Nanobody variants against a MOSC domain-containing protein

The surface covered by this nanobody lay on a MOSC domain-containing protein from Intrasporangiaceae. It took in a helical stretch, parts of strands and several loops, and it mixed hydrophobic side chains with polar and acidic ones. Every structure and binding outcome described here was predicted by computation rather than measured.

Target sequence: MNATVSSLYIYPDSDSPGQELDSVDVTPSGPEGNRSKKHAVHLVSVDDYVATHPKANIVLDMDASVLARLVGEVVRLGDCTLRVTQSPSQCAGVYAEVVTPGSIAVDDELQVATA

Starting nanobody: EVQLVESGGGLVQPGGSLRLSCAASGFYIELYVMSWVRQAPGKGLEWIGEISRRGDTNYNPSLKSLVTISRDNSKNTLYLQMNSLRAEDTATYYCTASRRRSPGDFSAYLYWGQGTTVTVSS

This is the structural model for those sequences.
């Protein structure tokens, strides 16, 4: 899979437009500097991001349908691994929990953990 | 299928103004750091400035009073406004894209247009 990180954001509070980052340290509770949320990480495809601009942390250069089918999978981005847990009911993308903390950078390639 | 096409170049008199456009296809400019770069005849590349994914601009200090970078994400188009043009502004102007902020680091630029030529002459 050749999907890469197109952009990275944190939202320090729910009312801000967010902060663009070239890289981010992901802690067990989510990207450092992000507001506290029920779901640690929010990932979205490039097309869905451009269409609705959800407050997602990781924008991925991949089809939205392919991203949605990753629910239940573990993915690797940079030094970080994430378990994709569910699709949100009210916005685009998928939520994930942190399996292995680590840093993620723009251009990191998404890898599905192989069995 | 990625393409950047610059337009709006031509002959302009000293003191004049010119607006260049860069139409992008095959990718969304709002997901890249977009830059303008120029090359005067017989000279190296000169970085003019960049606009971040969030729309923040950063300029070459020697040019910042003369240029303005803007974009229209709905048209997937980058712009360069140039004012008070001088003979030394004669150059080929390039639109570029990179994944990271990279002022003057031309090796980091992934996509380049073919350029549009501006000639400042009386």
């Amino acid at each position: 899979m050749n999907a890469t990180v197109s952009s990275l954001y944190i939202y320090p509070d729910s009312d801000s437009p967010g902060q663009e980052l070239d890289s981010v340290d992901v802690t067990p509770s989510g990207p450092e500097g992000n507001r506290s949320k029920k779901h640690a990480v929010h990932l979205v495809s490039v097309d869905d991001y451009v269409a609705t601009h959800p407050k997602a942390n990781i924008v991925l250069d991949m089809d939205a349908s392919v991203l949605a089918r990753l629910v239940g999978e573990v993915v690797r981005l940079g030094d970080c691994t994430l378990r994709v847990t569910q699709s949100p009911s009210q916005c685009a993308g998928v939520y994930a929990e942190v399996v292995t903390p680590g840093s993620i950078a723009v251009d990191d390639e998404l890898q599905v953990a192989t069995a | 299928e990625v393409q950047l096409v610059e337009s709006g170049g031509g002959l302009v008199q000293p003191g004049g103004s010119l607006r260049l456009s860069c139409a992008a296809s095959g990718f969304y400019i709002e997901l890249y750091v977009m830059s303008w770069v120029r090359q005067a005849p017989g000279k190296g590349l000169e970085w003019i400035g960049e606009i971040s994914r969030r729309g923040d601009t950063n300029y070459n200090p020697s040019l910042k009073s003369l240029v303005t970078i803007s974009r229209d994400n709905s048209k997937n188009t980058l712009y360069l406004q140039m004012n008070s043009l001088r003979a030394e502004d004669t150059a080929t102007y390039y639109c570029t894209a990179s994944r990271r902020r990279s002022p003057g680091d031309f090796s980091a630029y992934l996509y380049w247009g073919q350029g549009t030529t501006v000639t400042v002459s009386s």

Numbering runs sequentially along each chain and follows no antibody scheme. All changes were in the nanobody, and each candidate was made from, and compared with, the best design so far.

The first candidate carried Y28→K in CDR1. The starting design had no reliable placement on the target, so the tyrosine's partners were unknown. The candidate was predicted to bind worse. It could not be placed reliably either, which left no contacts to explain the result.

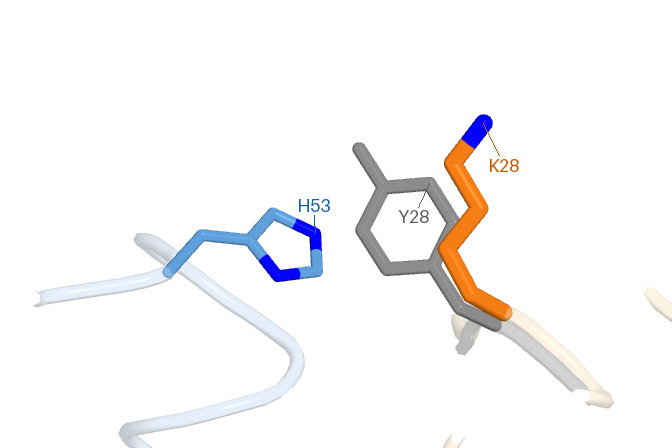
Y28→K near target H53, with the old binder laid onto the new pose, the old side chain gray, the new one orange and target residues blue. Only one of the repeated predictions is pictured each time, with dashes for its possible hydrogen bonds; the discussion ignores those that don't recur across predictions.

Y28→N exchanged the same tyrosine for a small, neutral amide. The predicted effect was negative. The pose remained uncertain, so the cause was unclear, and Y28 stayed.

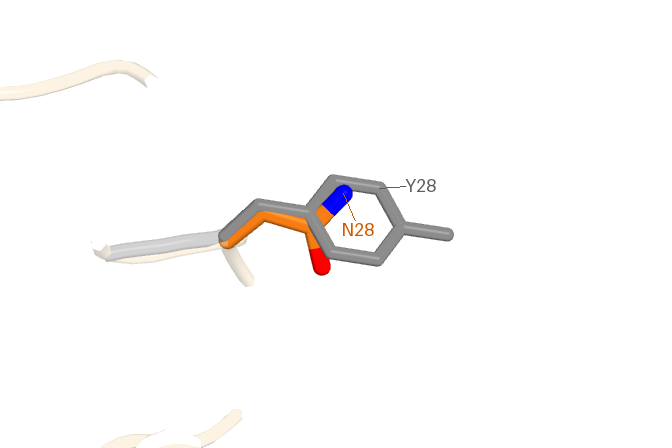
Y28→N, with the old binder laid onto the new pose and no target residue close enough to draw.

In CDR2, R53→K replaced an arginine whose contacts were likewise unknown. This candidate was predicted to bind far better and became the best design so far. A defined pose emerged, with K53 hydrogen-bonded to target S7 and the backbone of target S6. It also lay against target E20 and bonded to it through its own backbone. Since both residues are positive, lysine's smaller tip probably fitted where arginine's broad one could not.

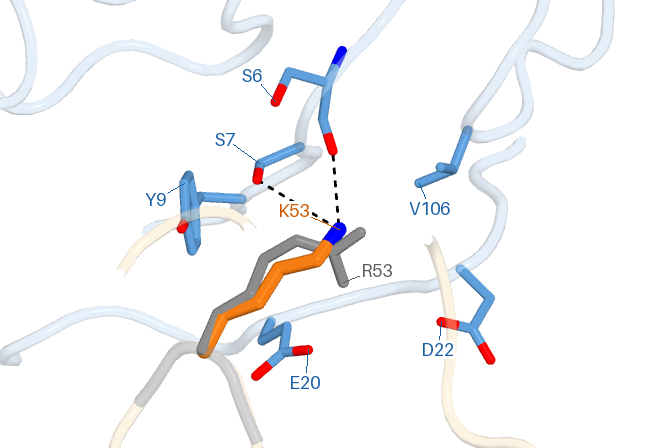
R53→K among target S6, S7, Y9, E20, D22 and V106.

K53→D reversed the charge of the lysine that engaged target S6, S7 and E20. The predicted effect was strongly negative, and the pose became uncertain. Aspartate was probably too short to reach the serines and may have been repelled by E20.

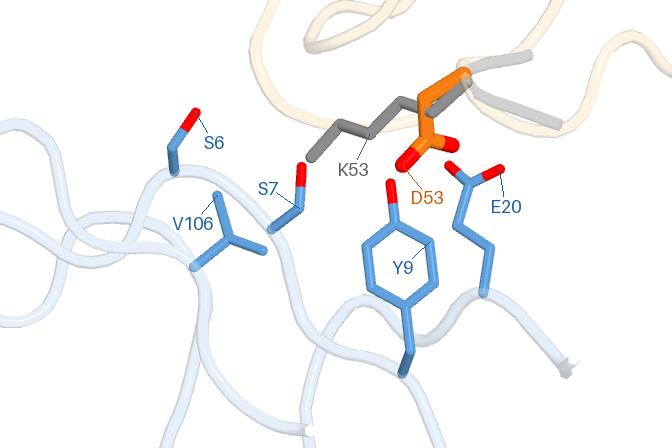
K53→D laid onto the earlier pose, near target S6, S7 and E20.

Next door, S52→Y replaced a serine that hydrogen-bonded to target E20. The candidate was predicted to bind better, and the change was kept. The tyrosine only grazed E20, but the backbone of binder R101 gained a hydrogen bond to target D22, so the benefit may have been indirect.

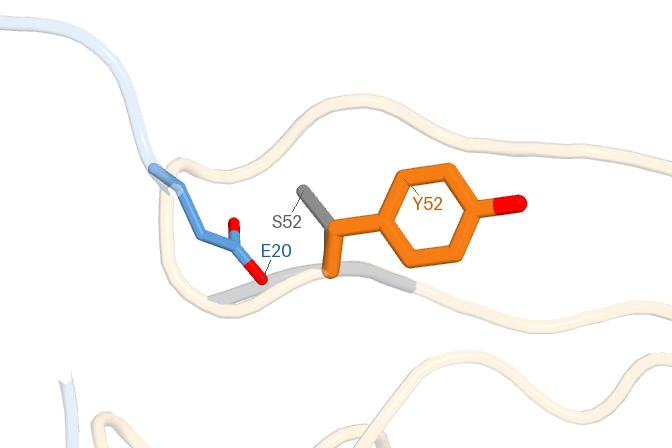
S52→Y beside target E20.

In CDR3, R99→T changed an arginine that hydrogen-bonded to target T4 and rested against target D107 in a salt bridge. Predicted binding was far worse, with no dependable placement. Threonine probably lacked both the reach and the charge to pair with the aspartate.

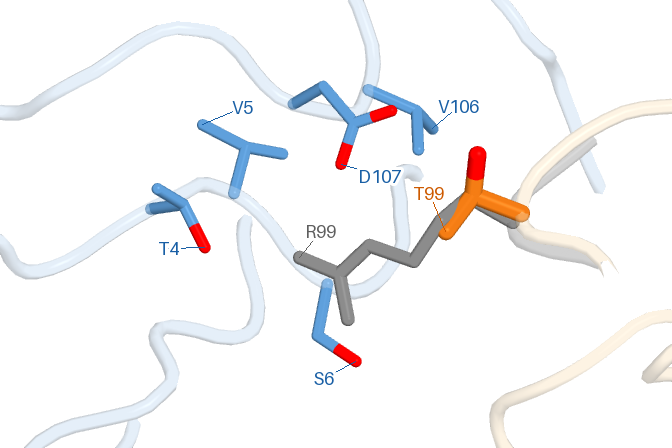
R99→T laid onto the earlier pose, near target T4, V106 and D107.

R101→Y altered an arginine that formed a salt bridge with target E20 and a backbone hydrogen bond to target D22. The predicted effect was large and negative. No trustworthy pose remained, suggesting that a neutral ring could not stand in for a positive charge beside these acids.

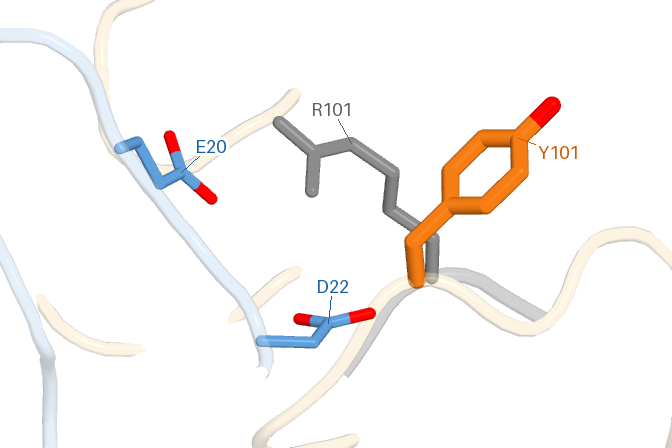
R101→Y with target E20 and D22.

R99→L put a hydrophobic side chain in place of the arginine contacting target T4 and D107. The candidate was predicted to bind far worse, and its placement was unresolved. With polar threonine and nonpolar leucine faring alike, the loss of arginine's long, charged side chain was the likely cause.

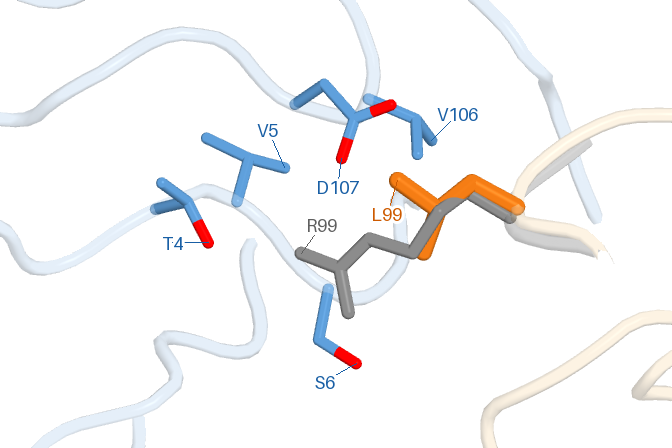
R99→L laid onto the earlier pose, near target T4, V106 and D107.

L110→K changed a CDR3 leucine that had no lasting contact with the target. The predicted effect was positive, and the change was carried forward. The lysine found no regular partner either, but binder R99 now leaned on target S6, and binder R101 on target E20. The loop may have settled differently, or the added charge may have suited the acidic site.

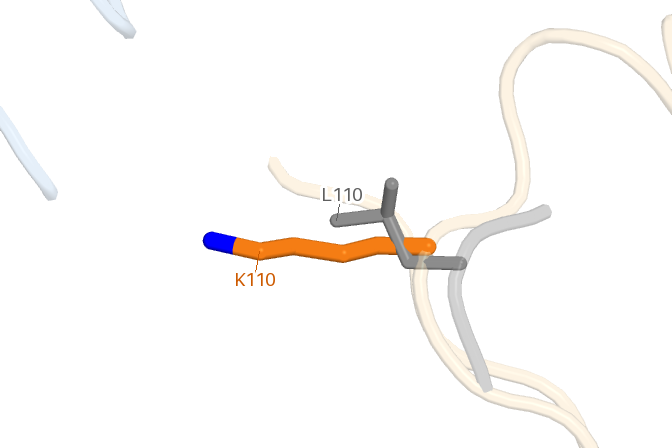
L110→K, with no target residue close enough to draw.

Back in CDR2, R54→L replaced an arginine that lay against target Y9, G18 and E20, hydrogen-bonded to the backbone of target P17, and bonded to E20 through its own backbone. Predicted to bind better, this became the best design so far. Leucine gave up the P17 bond, kept the other contacts and added target Q19. A compact nonpolar side chain seemingly suited this patch of aromatic ring and loop.

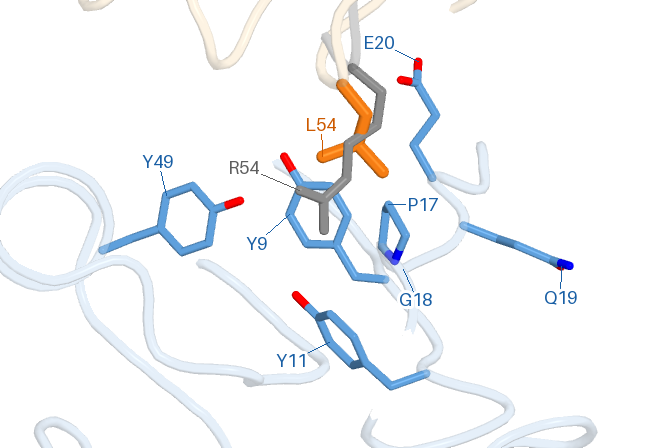
R54→L among target Y9, P17, G18, Q19 and E20.

In CDR1, L31→D changed a leucine nestled against target V46, Y49 and V59. The predicted effect was strongly negative. The complex lost its defined pose, probably because burying a charge among hydrophobic residues is costly.

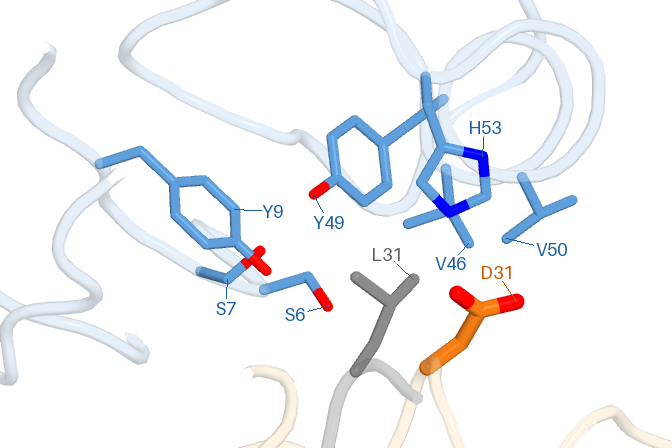
L31→D near target V46, Y49 and V50.

E30→I replaced a glutamate that touched target V50 and H53 and hydrogen-bonded to the histidine. The candidate was predicted to bind far worse. Isoleucine kept only a contact with H53, and binder Y28 no longer pressed against target D47. Losing the hydrogen bond may have unsettled the neighboring part of CDR1.

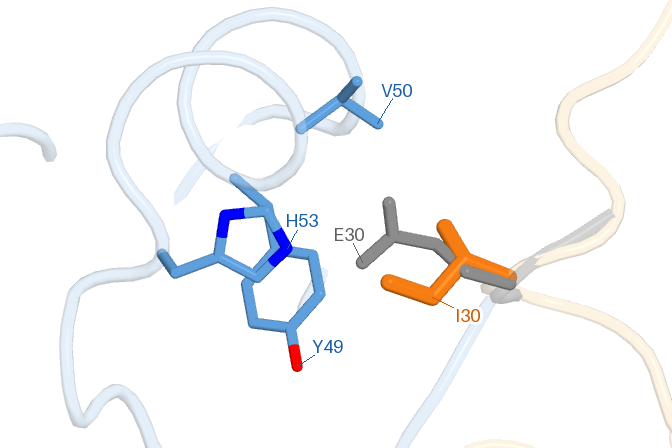
E30→I with target Y49, V50 and H53.

L31→N put a neutral, polar residue where leucine met target V46, Y49 and V59. Predicted binding was worse. Asparagine merely brushed target S6, S7, V46, Y49 and V50, while binder Y28 lost its contact with V46 and binder L54 its backbone bond to target E20. Together with the aspartate result, this suggested that the patch disfavored polarity, and a negative charge still more.

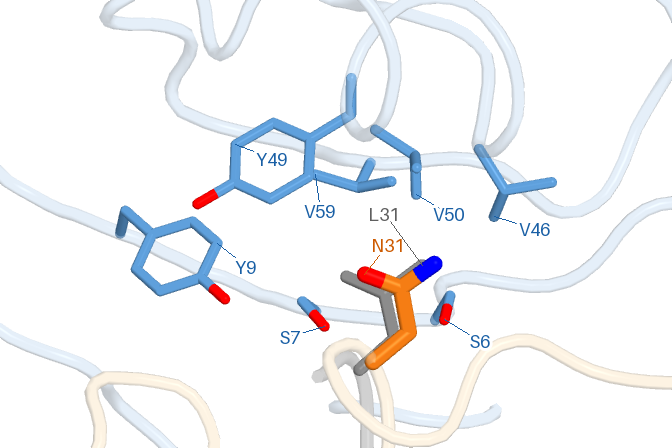
L31→N among target S6, S7, V46, Y49, V50 and V59.

Y28→R changed the tyrosine that by now sat against target V46, D47 and V50 and hydrogen-bonded to D47. The predicted effect was negative. Arginine retained only V50 and formed no salt bridge with D47, and binder K53 lost its bond to target S7. The aromatic ring probably covered this helix better than a flexible chain could.

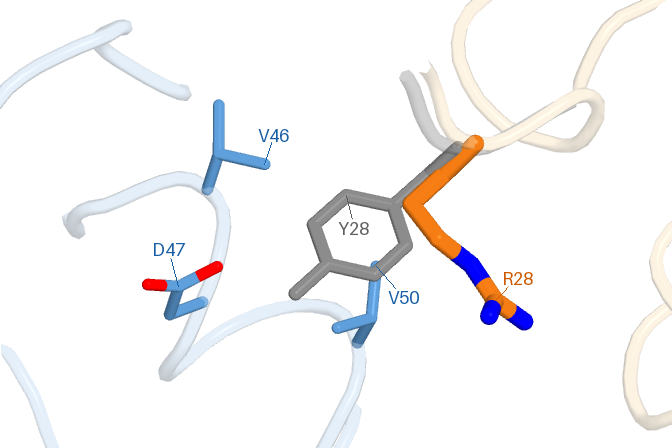
Y28→R with target V46, D47 and V50.

K53→Y placed a ring where lysine bonded to target S6, S7 and E20. The candidate was predicted to bind far worse and could not be placed with confidence. Taken with arginine and aspartate, this implied that the position needed both a slim shape and a positive tip.

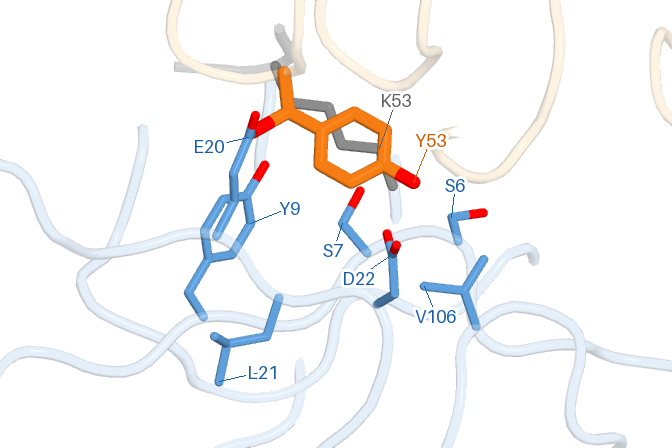
K53→Y among target S6, S7, Y9, E20 and D22.

S107→G removed the side chain of a CDR3 serine that made no consistent target contact. Predicted binding was essentially unchanged, and the serine stayed. Glycine found no partner either, as would fit a position outside the interface.

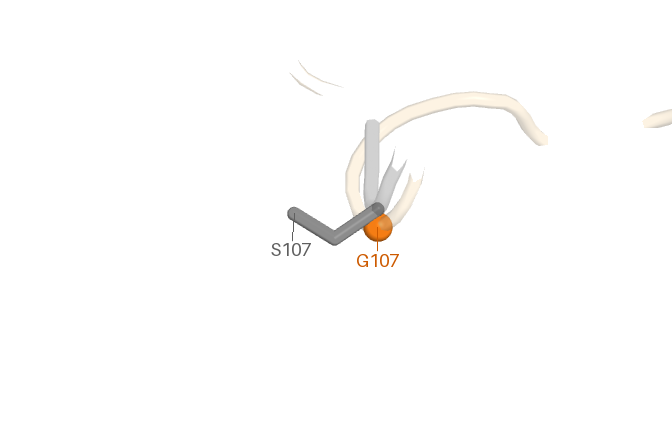
S107→G, with no target residue close enough to draw.

The best design overall carried S52→Y + R53→K + R54→L + L110→K. It was predicted to bind far better than the start, and its interface was modelled with confidence.

Final nanobody: EVQLVESGGGLVQPGGSLRLSCAASGFYIELYVMSWVRQAPGKGLEWIGEIYKLGDTNYNPSLKSLVTISRDNSKNTLYLQMNSLRAEDTATYYCTASRRRSPGDFSAYKYWGQGTTVTVSS

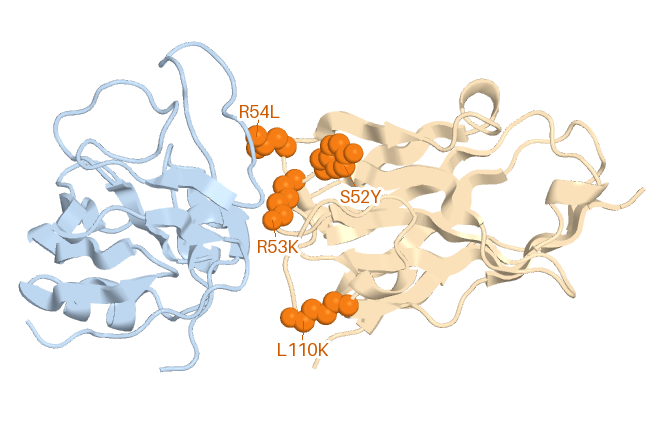
The final complex, with the target pale blue, the binder pale orange and side chains that differ from the start as orange spheres.

Along the target's helix, the predictions favored a CDR1 with an aromatic tyrosine at 28, a glutamate at 30 that could hydrogen-bond to target H53, and a hydrophobic leucine at 31. In CDR2 they favored tyrosine at 52, lysine at 53 and leucine at 54, all gathered around target E20, with the lysine also reaching target S6 and S7.

In CDR3 they favored long, positive side chains facing the target's acids. In the final model, binder R99 formed salt bridges with target D61 and D107, and binder R101 with target E20, while binder R100, which was never varied, touched target D22. Lysine was preferred to leucine at 110 despite having no steady partner.

The predictions argued against polar residues at binder position 31, losing the ring at 28 or the hydrogen bond at 30, and neutral replacements at 99 or 101. At 53 they disfavored acidic or bulky side chains, including even the similarly charged arginine.